Designing a nanobody against the phosphomevalonate dehydratase small subunit

The starting design is a 118-residue nanobody that sits on a mostly helical patch of the small subunit of Methanosarcina mazei phosphomevalonate dehydratase. All structures here are predicted, and each outcome reflects a computed score for the interface rather than a measurement.

Target: MIPIKFKGRTISRGCAEGEVLISRDPISFLGSVDPRTGIVVEEKHSLAGKSIKGKVLVFPHGKGSTVGSYVMYQLKKNEAAPAAIINLETEPIVAVGAIISEIPLVDMLEKDPYEFLKDGDTVLVNGSEGYIELLKQGEGQAKK

Starting design: QWQLVESGGGLVQAGGSLRLSCTASGFTSRLAIAGWYRQTAGNEREWVAFIFDGGETVYADSVKGRFTISRDNAKNTVYLQMNSLKPEDTAVYYCAAIAEDDSRRIHWGQGTPVTVSS

Computed backbone of the complex, before any changes:
């Protein structure tokens, strides 16, 4: 099987892989995510009730308070952080949070991630080299 | 227009101390997040320490217990107290900040060189 790679911009170095958890809703780390568990607690968020722990978390950009960077650091210290992040275009608050938490992050992919990624896919995020790689598609790929 | 001006760098012997300062000028907005990066020749910048609006601090593992970040909001100034310096701490140190009213942009200082001799 030929791996499918997509280039993007490095925001935070490192390399990790995991199961995709994807949403078109922006994430506010302050208020939307419980820093102890990684569970999305914002009631109206498309990911409400789901855990981001260990996932390749895909969302368009952050929203909300500048304190969100510190919440990402708390998530990492509590072993509840995502394994990696993919954004459309990352804003400074999420960028600082990913960097200090050592969470690999790539944004500005040359292909729209919402066109080829879905929940359950397995993706490698290589922040150090600035690309992602689709390793395995999830069970629901017939919906494509 | 925001400006961040670093000072306090220089040459110091191993085991010594330096205090870096970073003053924001040209705008009166609060620094929501402020911190320090450092860069050795041929390498990308790496973060050192950050201080957040609520006073919370985070440190890179390589500097924990030796460096202390602090802030003086009245002077719009951030400090990095560097104790027990090692030759490995030799780098150009950059101040970085995000202002509360311009949270979509990181402001960078010009850099202040620190050399730690053995």
């Amino acid at each position: 099987m030929i791996p499918i790679k997509f280039k993007g911009r490095t925001i935070s170095r490192g390399c990790a892989e995991g199961e995709v958890l994807i949403s078109r809703d922006p994430i506010s780390f302050l208020g939307s995510v419980d820093p102890r568990t990684g569970i999305v607690v914002e009631e109206k968020h498309s990911l409400a009730g789901k855990s981001i722990k260990g996932k390749v978390l895909v969302f368009p950009h952050g929203k909300g308070s500048t304190v969100g960077s510190y919440v990402m650091y708390q998530l990492k210290k509590n072993e509840a952080a995502p394994a990696a992040i993919i954004n459309l275009e990352t804003e400074p608050i999420v960028a600082v949070g990913a960097i200090i938490s050592e969470i690999p992050l790539v944004d500005m992919l040359e292909k729209d991630p919402y066109e080829f990624l879905k929940d359950g896919d397995t993706v490698l995020v290589n922040g150090s080299e600035g690309y992602i790689e689709l390793l395995k598609q999830g069970e629901g790929q017939a919906k494509k | 227009q925001w400006q961040l001006v670093e000072s306090g760098g220089g040459l110091v012997q191993a085991g010594g101390s330096l205090r870096l300062s970073c003053t924001a000028s040209g705008f009166t907005s609060r620094l929501a997040i402020a911190g320090w990066y450092r860069q050795t020749a041929g390498n990308e910048r790496e973060w050192v320490a950050f201080i957040f609006d609520g006073g919370e601090t985070v440190y890179a593992d390589s500097v924990k217990g030796r460096f202390t970040i602090s802030r003086d909001n009245a002077k719009n100034t951030v400090y990095l107290q560097m104790n027990s310096l090692k030759p490995e701490d030799t780098a150009v140190y950059y101040c970085a900040a995000i202002a509360e009213d311009d949270s979509r942009r990181i402001h960078w200082g010009q850099g202040t060189p620190v050399t730690v001799s053995s």

Numbering is sequential along each chain, not by an antibody scheme. The binder's CDR2 residues F50, F52, E56 and V58 cover a surface formed by target S69, Y70, Y73, V96 and I100. In CDR1, A32 meets target T66, while CDR3 rests on target P92 and I93. From the framework, W47 lies against target I99 and I100, and E44 forms a salt bridge with target R13.

Every mutation is in the binder, and each variant is compared with the parent sequence, the best design so far.

1. I33Q, F50W and E56F come together. I33 grazes target T66 and S69, F50 covers target V96 and I100, and E56 meets target Y70. The variant ties with the parent sequence in silico and is not kept. Q33 hydrogen-bonds to target S69 and the T66 backbone, and F56 reaches target Y73, but W50 loses target I100. Gains and losses may cancel.

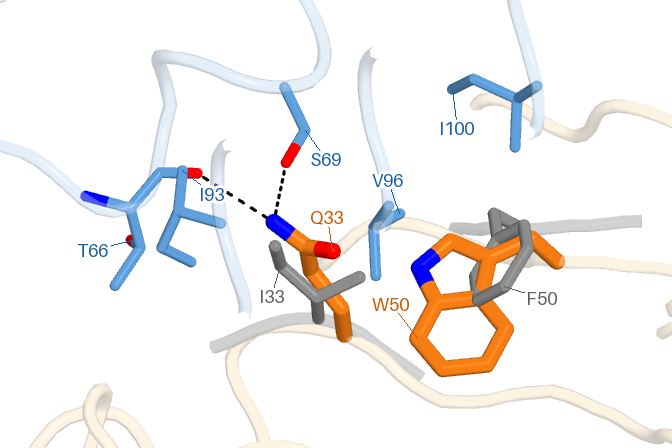
I33Q and F50W near target T66, S69, V96 and I100, with old side chains gray, new ones orange and target residues blue. In every panel, a dashed line is a polar contact in that particular model; the description keeps to bonds found in a majority of the models.

2. E56I, V58A and R105K alter two neighbors of target Y70 and a residue that skims target P92. V58 also touches target Y73 and I100. This variant underperforms, and no reliable pose emerges. Shrinking V58 may remove useful packing, though its effect is not isolated.

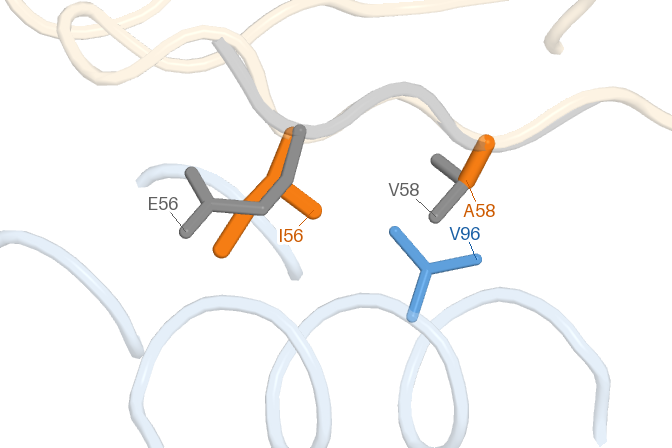
V58A and E56I with target V96, the old binder laid onto the new pose.

3. F52W enlarges a ring that rests against target S69, Y70 and I100. It is superior by the score and becomes the parent sequence. W52 keeps those contacts, reaches target Y73 and hydrogen-bonds to target S69. The indole probably suits this partly polar site because it offers both a broad face and an NH donor.

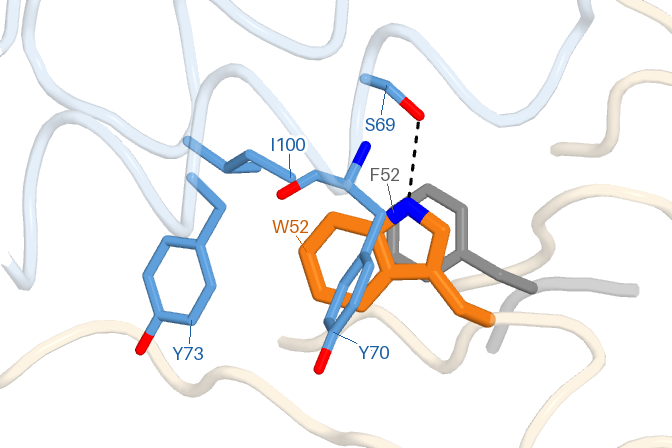
F52W among target S69, Y70, Y73 and I100.

4. S103L replaces a CDR3 serine in faint contact with target T66, P92 and I93. The result is inferior to the parent sequence. L103 settles against target T66, while W52 loses target Y73 and binder K64 approaches the like charge of target K77. The added bulk may nudge the binder unfavorably.

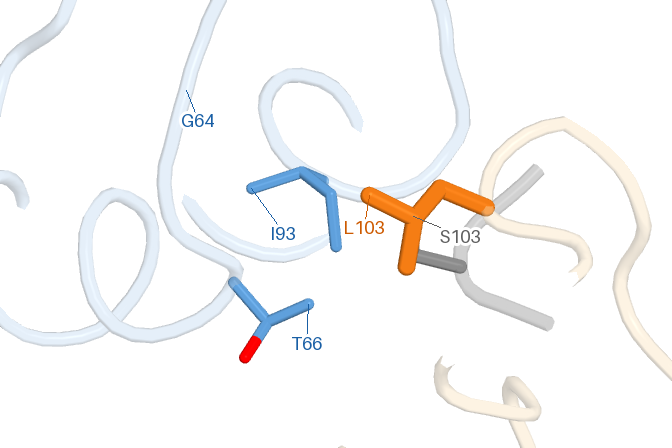
S103L beside target G64, T66 and I93.

5. I33L reshapes a CDR1 side chain that only brushes target S69, V96 and I100. In silico, it underperforms. L33 gains packing against target V96, but W47, W52 and V58 lose target I99, Y73 and I100, respectively. The local gain seems to come at the neighbors' expense.

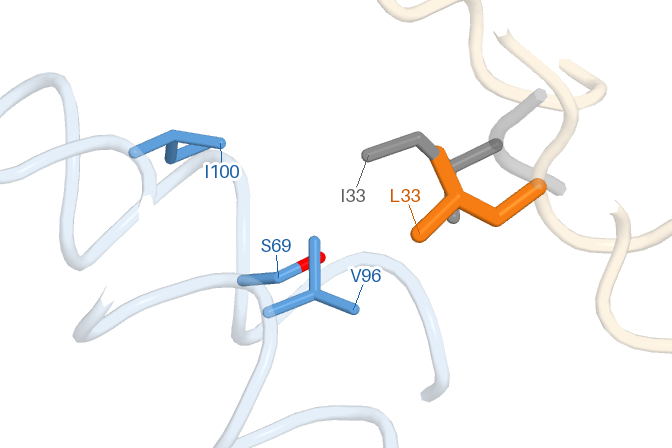
I33L near target S69, V96 and I100.

6. I106V shortens a CDR3 residue lying on target P92. By the score, the variant is inferior. Valine still touches that proline, but I98 loses target I93 and W52 loses target Y73. Other contacts appear, so the cause is unclear.

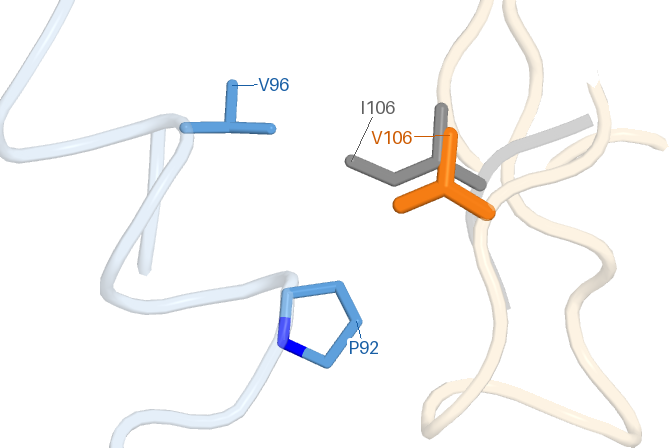
I106V beside target P92 and V96.

7. The next variant combines A32T, I33L, E56P and R105K. A32 touches target T66 and E56 target Y70, while the other two make only glancing contact. It outperforms the parent sequence, and all four mutations carry forward. T32 hydrogen-bonds to target T66, L33 meets target V96, and P56 stays on target Y70. W52 moves its hydrogen bond from target S69 to the T66 backbone, gaining target V67 and losing Y73. Better anchoring around that threonine is a plausible reason, but no single mutation can take the credit. Notice that I33L, unfavorable alone, is acceptable in this company.

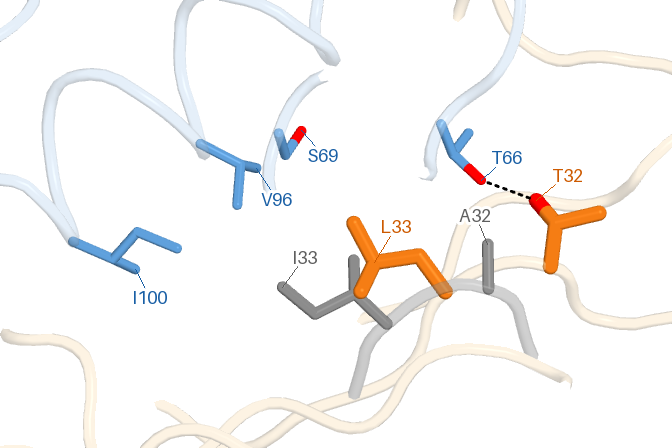
I33L and A32T near target T66, S69, V96 and I100.

8. W52Y exchanges the ring that bonds to the target T66 backbone and contacts target V67, S69, Y70 and I100. The variant underperforms by a wide margin. Y52 hydrogen-bonds to target S69 and the Y70 backbone, but its packing shrinks to Y70 alone. New hydrogen bonds apparently cannot replace the fit of the indole.

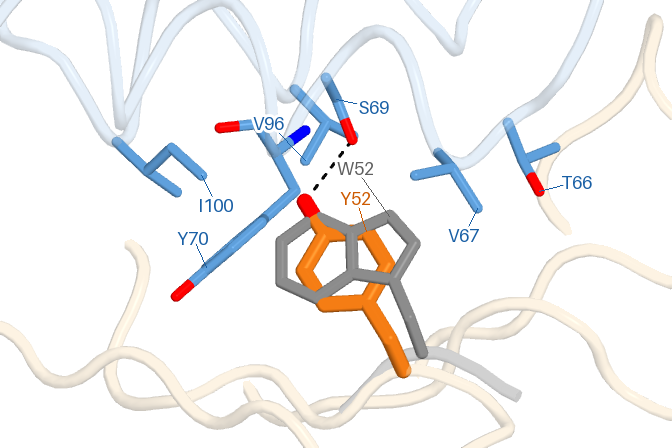
W52Y among target T66, V67, S69, Y70 and I100.

9. T32A, L33E, P56E and I98P are tried together. T32 and I98 touch target T66, L33 target V96, and P56 target Y70. The outcome is far inferior, and the binder cannot be placed with confidence. A charge facing valine, a lost hydrogen bond and a proline constraining CDR3 could each contribute.

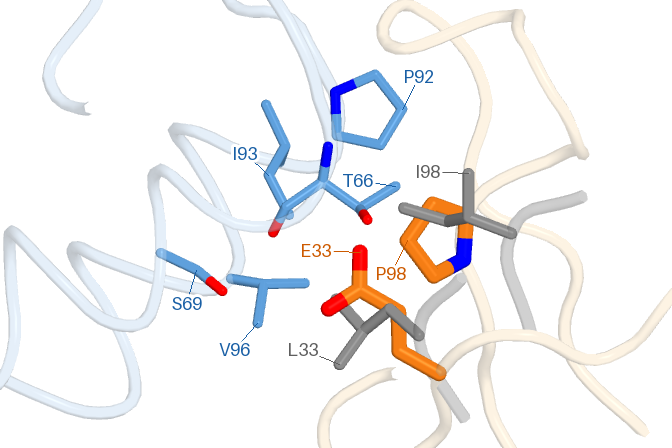
L33E and I98P near target T66, P92 and V96.

10. F50L, S103L and I106Y change a ring on target V96 and I100 and two residues at target P92, where S103 makes little contact. The score is about level, so the parent sequence stays. In a shifted pose, L50 keeps only target I100, Y106 takes up target V96, and L103 makes light contacts. The tyrosine may cover what the smaller residue at 50 vacates.

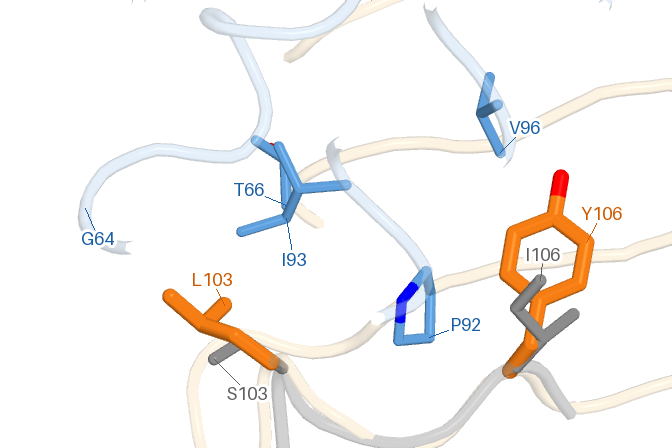
I106Y and S103L near target G64, T66, P92 and V96.

11. F50L and S103L return at the same sites, now with D101A, which removes a CDR3 charge that has no stable target partner. This combination outperforms in silico and becomes the parent sequence. L50 holds target I100, L103 skims target G64, T66 and P92, and A101 still lacks a partner. W47 loses target I99. These contacts do not explain the gain.

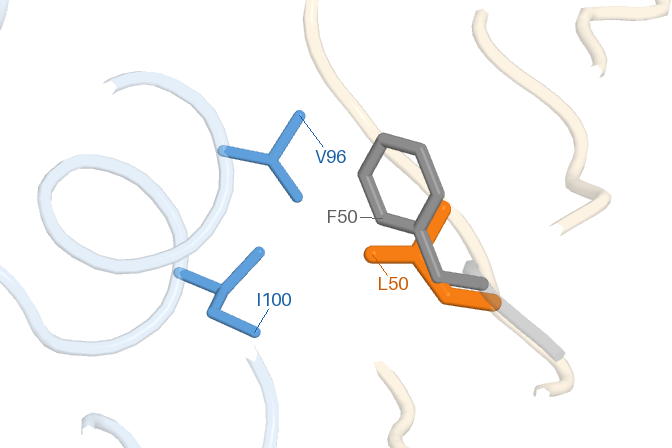
F50L beside target V96 and I100.

12. T32Y, W52S and R104Y replace both hydrogen-bond partners of target T66 and an arginine that grazes target P92. The variant underperforms severely and yields no dependable pose. Serine probably leaves the indole's site unfilled, and tyrosine may be too large at 32.

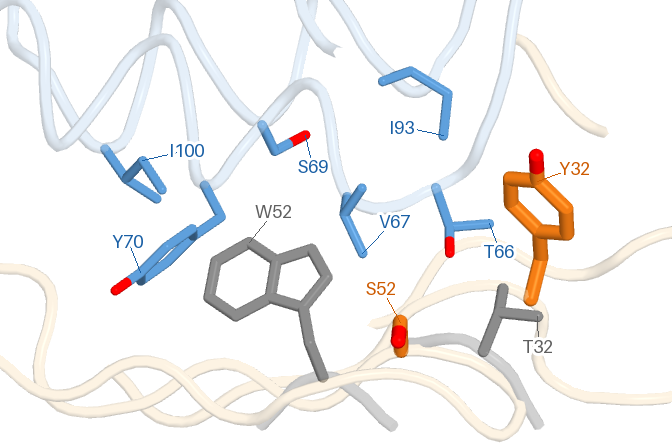
W52S and T32Y near target T66, V67, S69 and Y70.

13. I106G removes the side chain resting on target P92. It proves inferior by the score. Glycine hardly reaches the proline, although T32 and L33 gain contacts with target T66. Lost nonpolar surface and a more flexible CDR3 are both plausible costs.

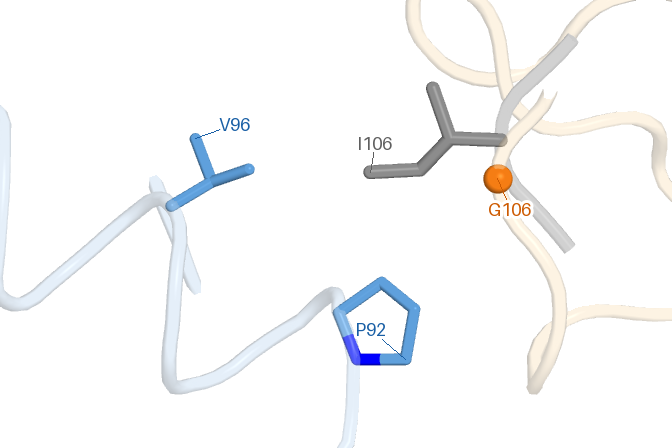
I106G beside target P92 and V96.

14. I106Y alone puts an aromatic ring in place of that same isoleucine on target P92. The variant slightly outperforms the parent sequence and replaces it. Y106 lies against target V96, perhaps using the space F50 once occupied. This sequence differs from variant 10 only by D101A, which suggests that the alanine helps indirectly, possibly through loop shape or charge.

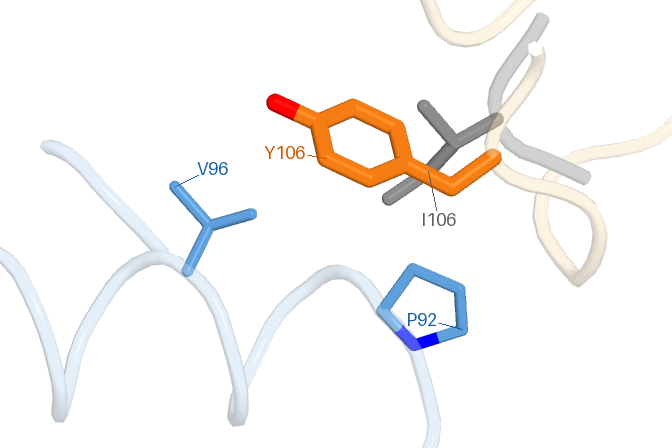
I106Y beside target P92 and V96.

15. L50F, W52Y, P56E and Y106F alter residues that touch target I100, the T66 to Y70 stretch, Y70 and V96, respectively. By the score, the result is far inferior. F50 and F106 both cover target V96, and Y52 bonds to target S69 and the Y70 backbone, but both hydrogen bonds to target T66 disappear. Given variant 8, W52Y is the leading suspect.

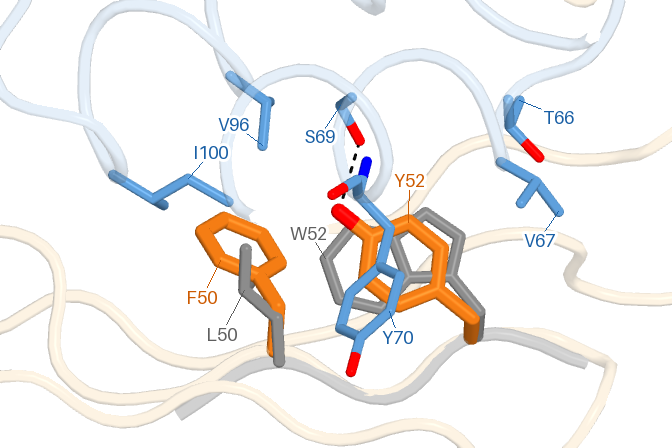
W52Y and L50F near target T66, S69, Y70, V96 and I100.

16. T32L, L33W, T57W and L103F all add bulk. T32 bonds to target T66 and L33 touches target V96, while T57 and L103 are peripheral. The variant underperforms heavily. The binder adopts a different pose, with L32 and F103 on target P92, and W33 on target V96 and I100. The larger side chains may not fit the original arrangement.

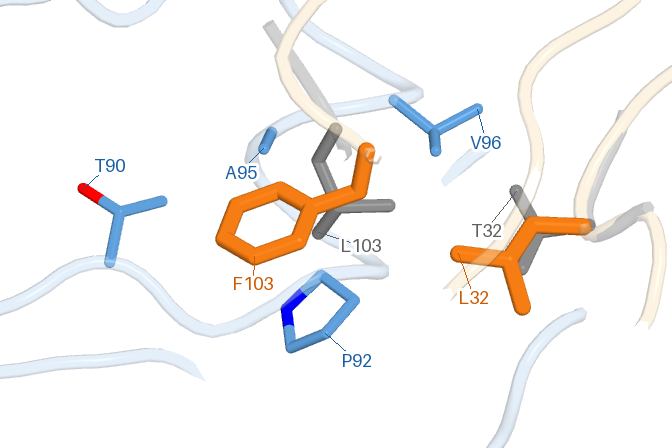
L103F and T32L near target T90, P92, A95 and V96, the old binder laid onto the new pose.

17. L50F, W52F and P56E restore the starting CDR2 over target T66 to Y70 and I100, while Y106L replaces the ring on target V96. This is far inferior in silico. F52 touches only target S69 and Y70, L106 moves to target P92, and both hydrogen bonds to target T66 are lost. Extra packing by W47, F50, V58 and I98 apparently does not compensate.

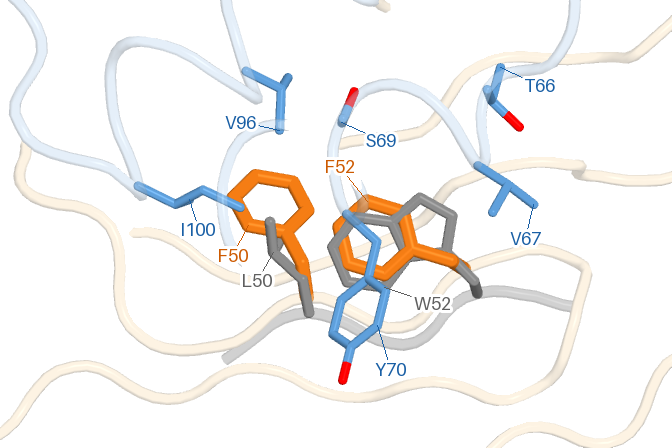
W52F and L50F near target T66, S69, Y70, V96 and I100.

18. W52N substitutes a small amide for the indole spanning target T66, V67, S69, Y70 and I100. It underperforms greatly, leaving the pose uncertain. Asparagine can donate a hydrogen bond too, so the size and shape of tryptophan probably matter as well.

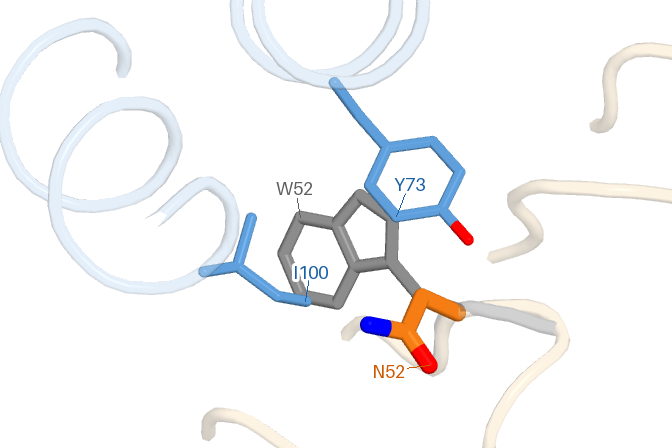
W52N with target Y73 and I100, the old binder laid onto the new pose.

The best design is variant 14, which is far superior to the start by the score and has a confidently predicted interface. It carries A32T, I33L, F50L, F52W, E56P, D101A, S103L, R105K and I106Y.

Final design: QWQLVESGGGLVQAGGSLRLSCTASGFTSRLTLAGWYRQTAGNEREWVALIWDGGPTVYADSVKGRFTISRDNAKNTVYLQMNSLKPEDTAVYYCAAIAEADLRKYHWGQGTPVTVSS

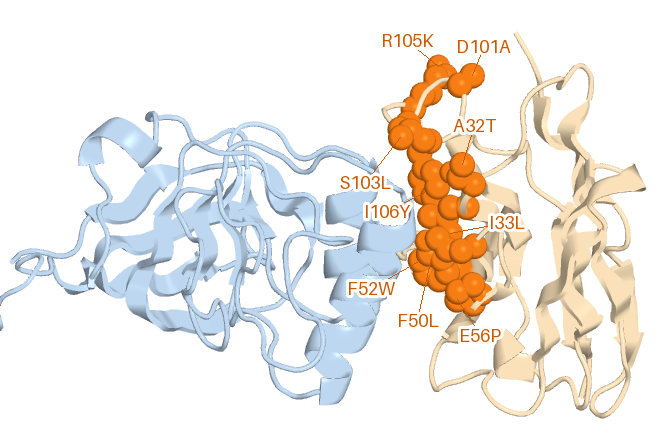
The final complex, with the target pale blue, the binder pale orange and side chains that differ from the start as orange spheres.

Above all, the predictions favor tryptophan at binder position 52, where it covers target V67, S69, Y70 and I100 and bonds to the T66 backbone. The best designs also meet target T66 with a small hydrogen-bonding side chain, T32, and with I98, although neither position is tested alone.

Around this center, they favor nonpolar cover: L33 and Y106 on target V96, W47 and L50 on target I100, and P56 and V58 on target Y70. Most of these are supported only as a set. Position 106 prefers a large side chain, and binder E44 retains its salt bridge with target R13.

The predictions argue against replacing W52, even with another aromatic residue, and against shrinking position 106. On weaker evidence from combined mutations, they also disfavor bulk at 32, a charge at 33 and a smaller residue at 58.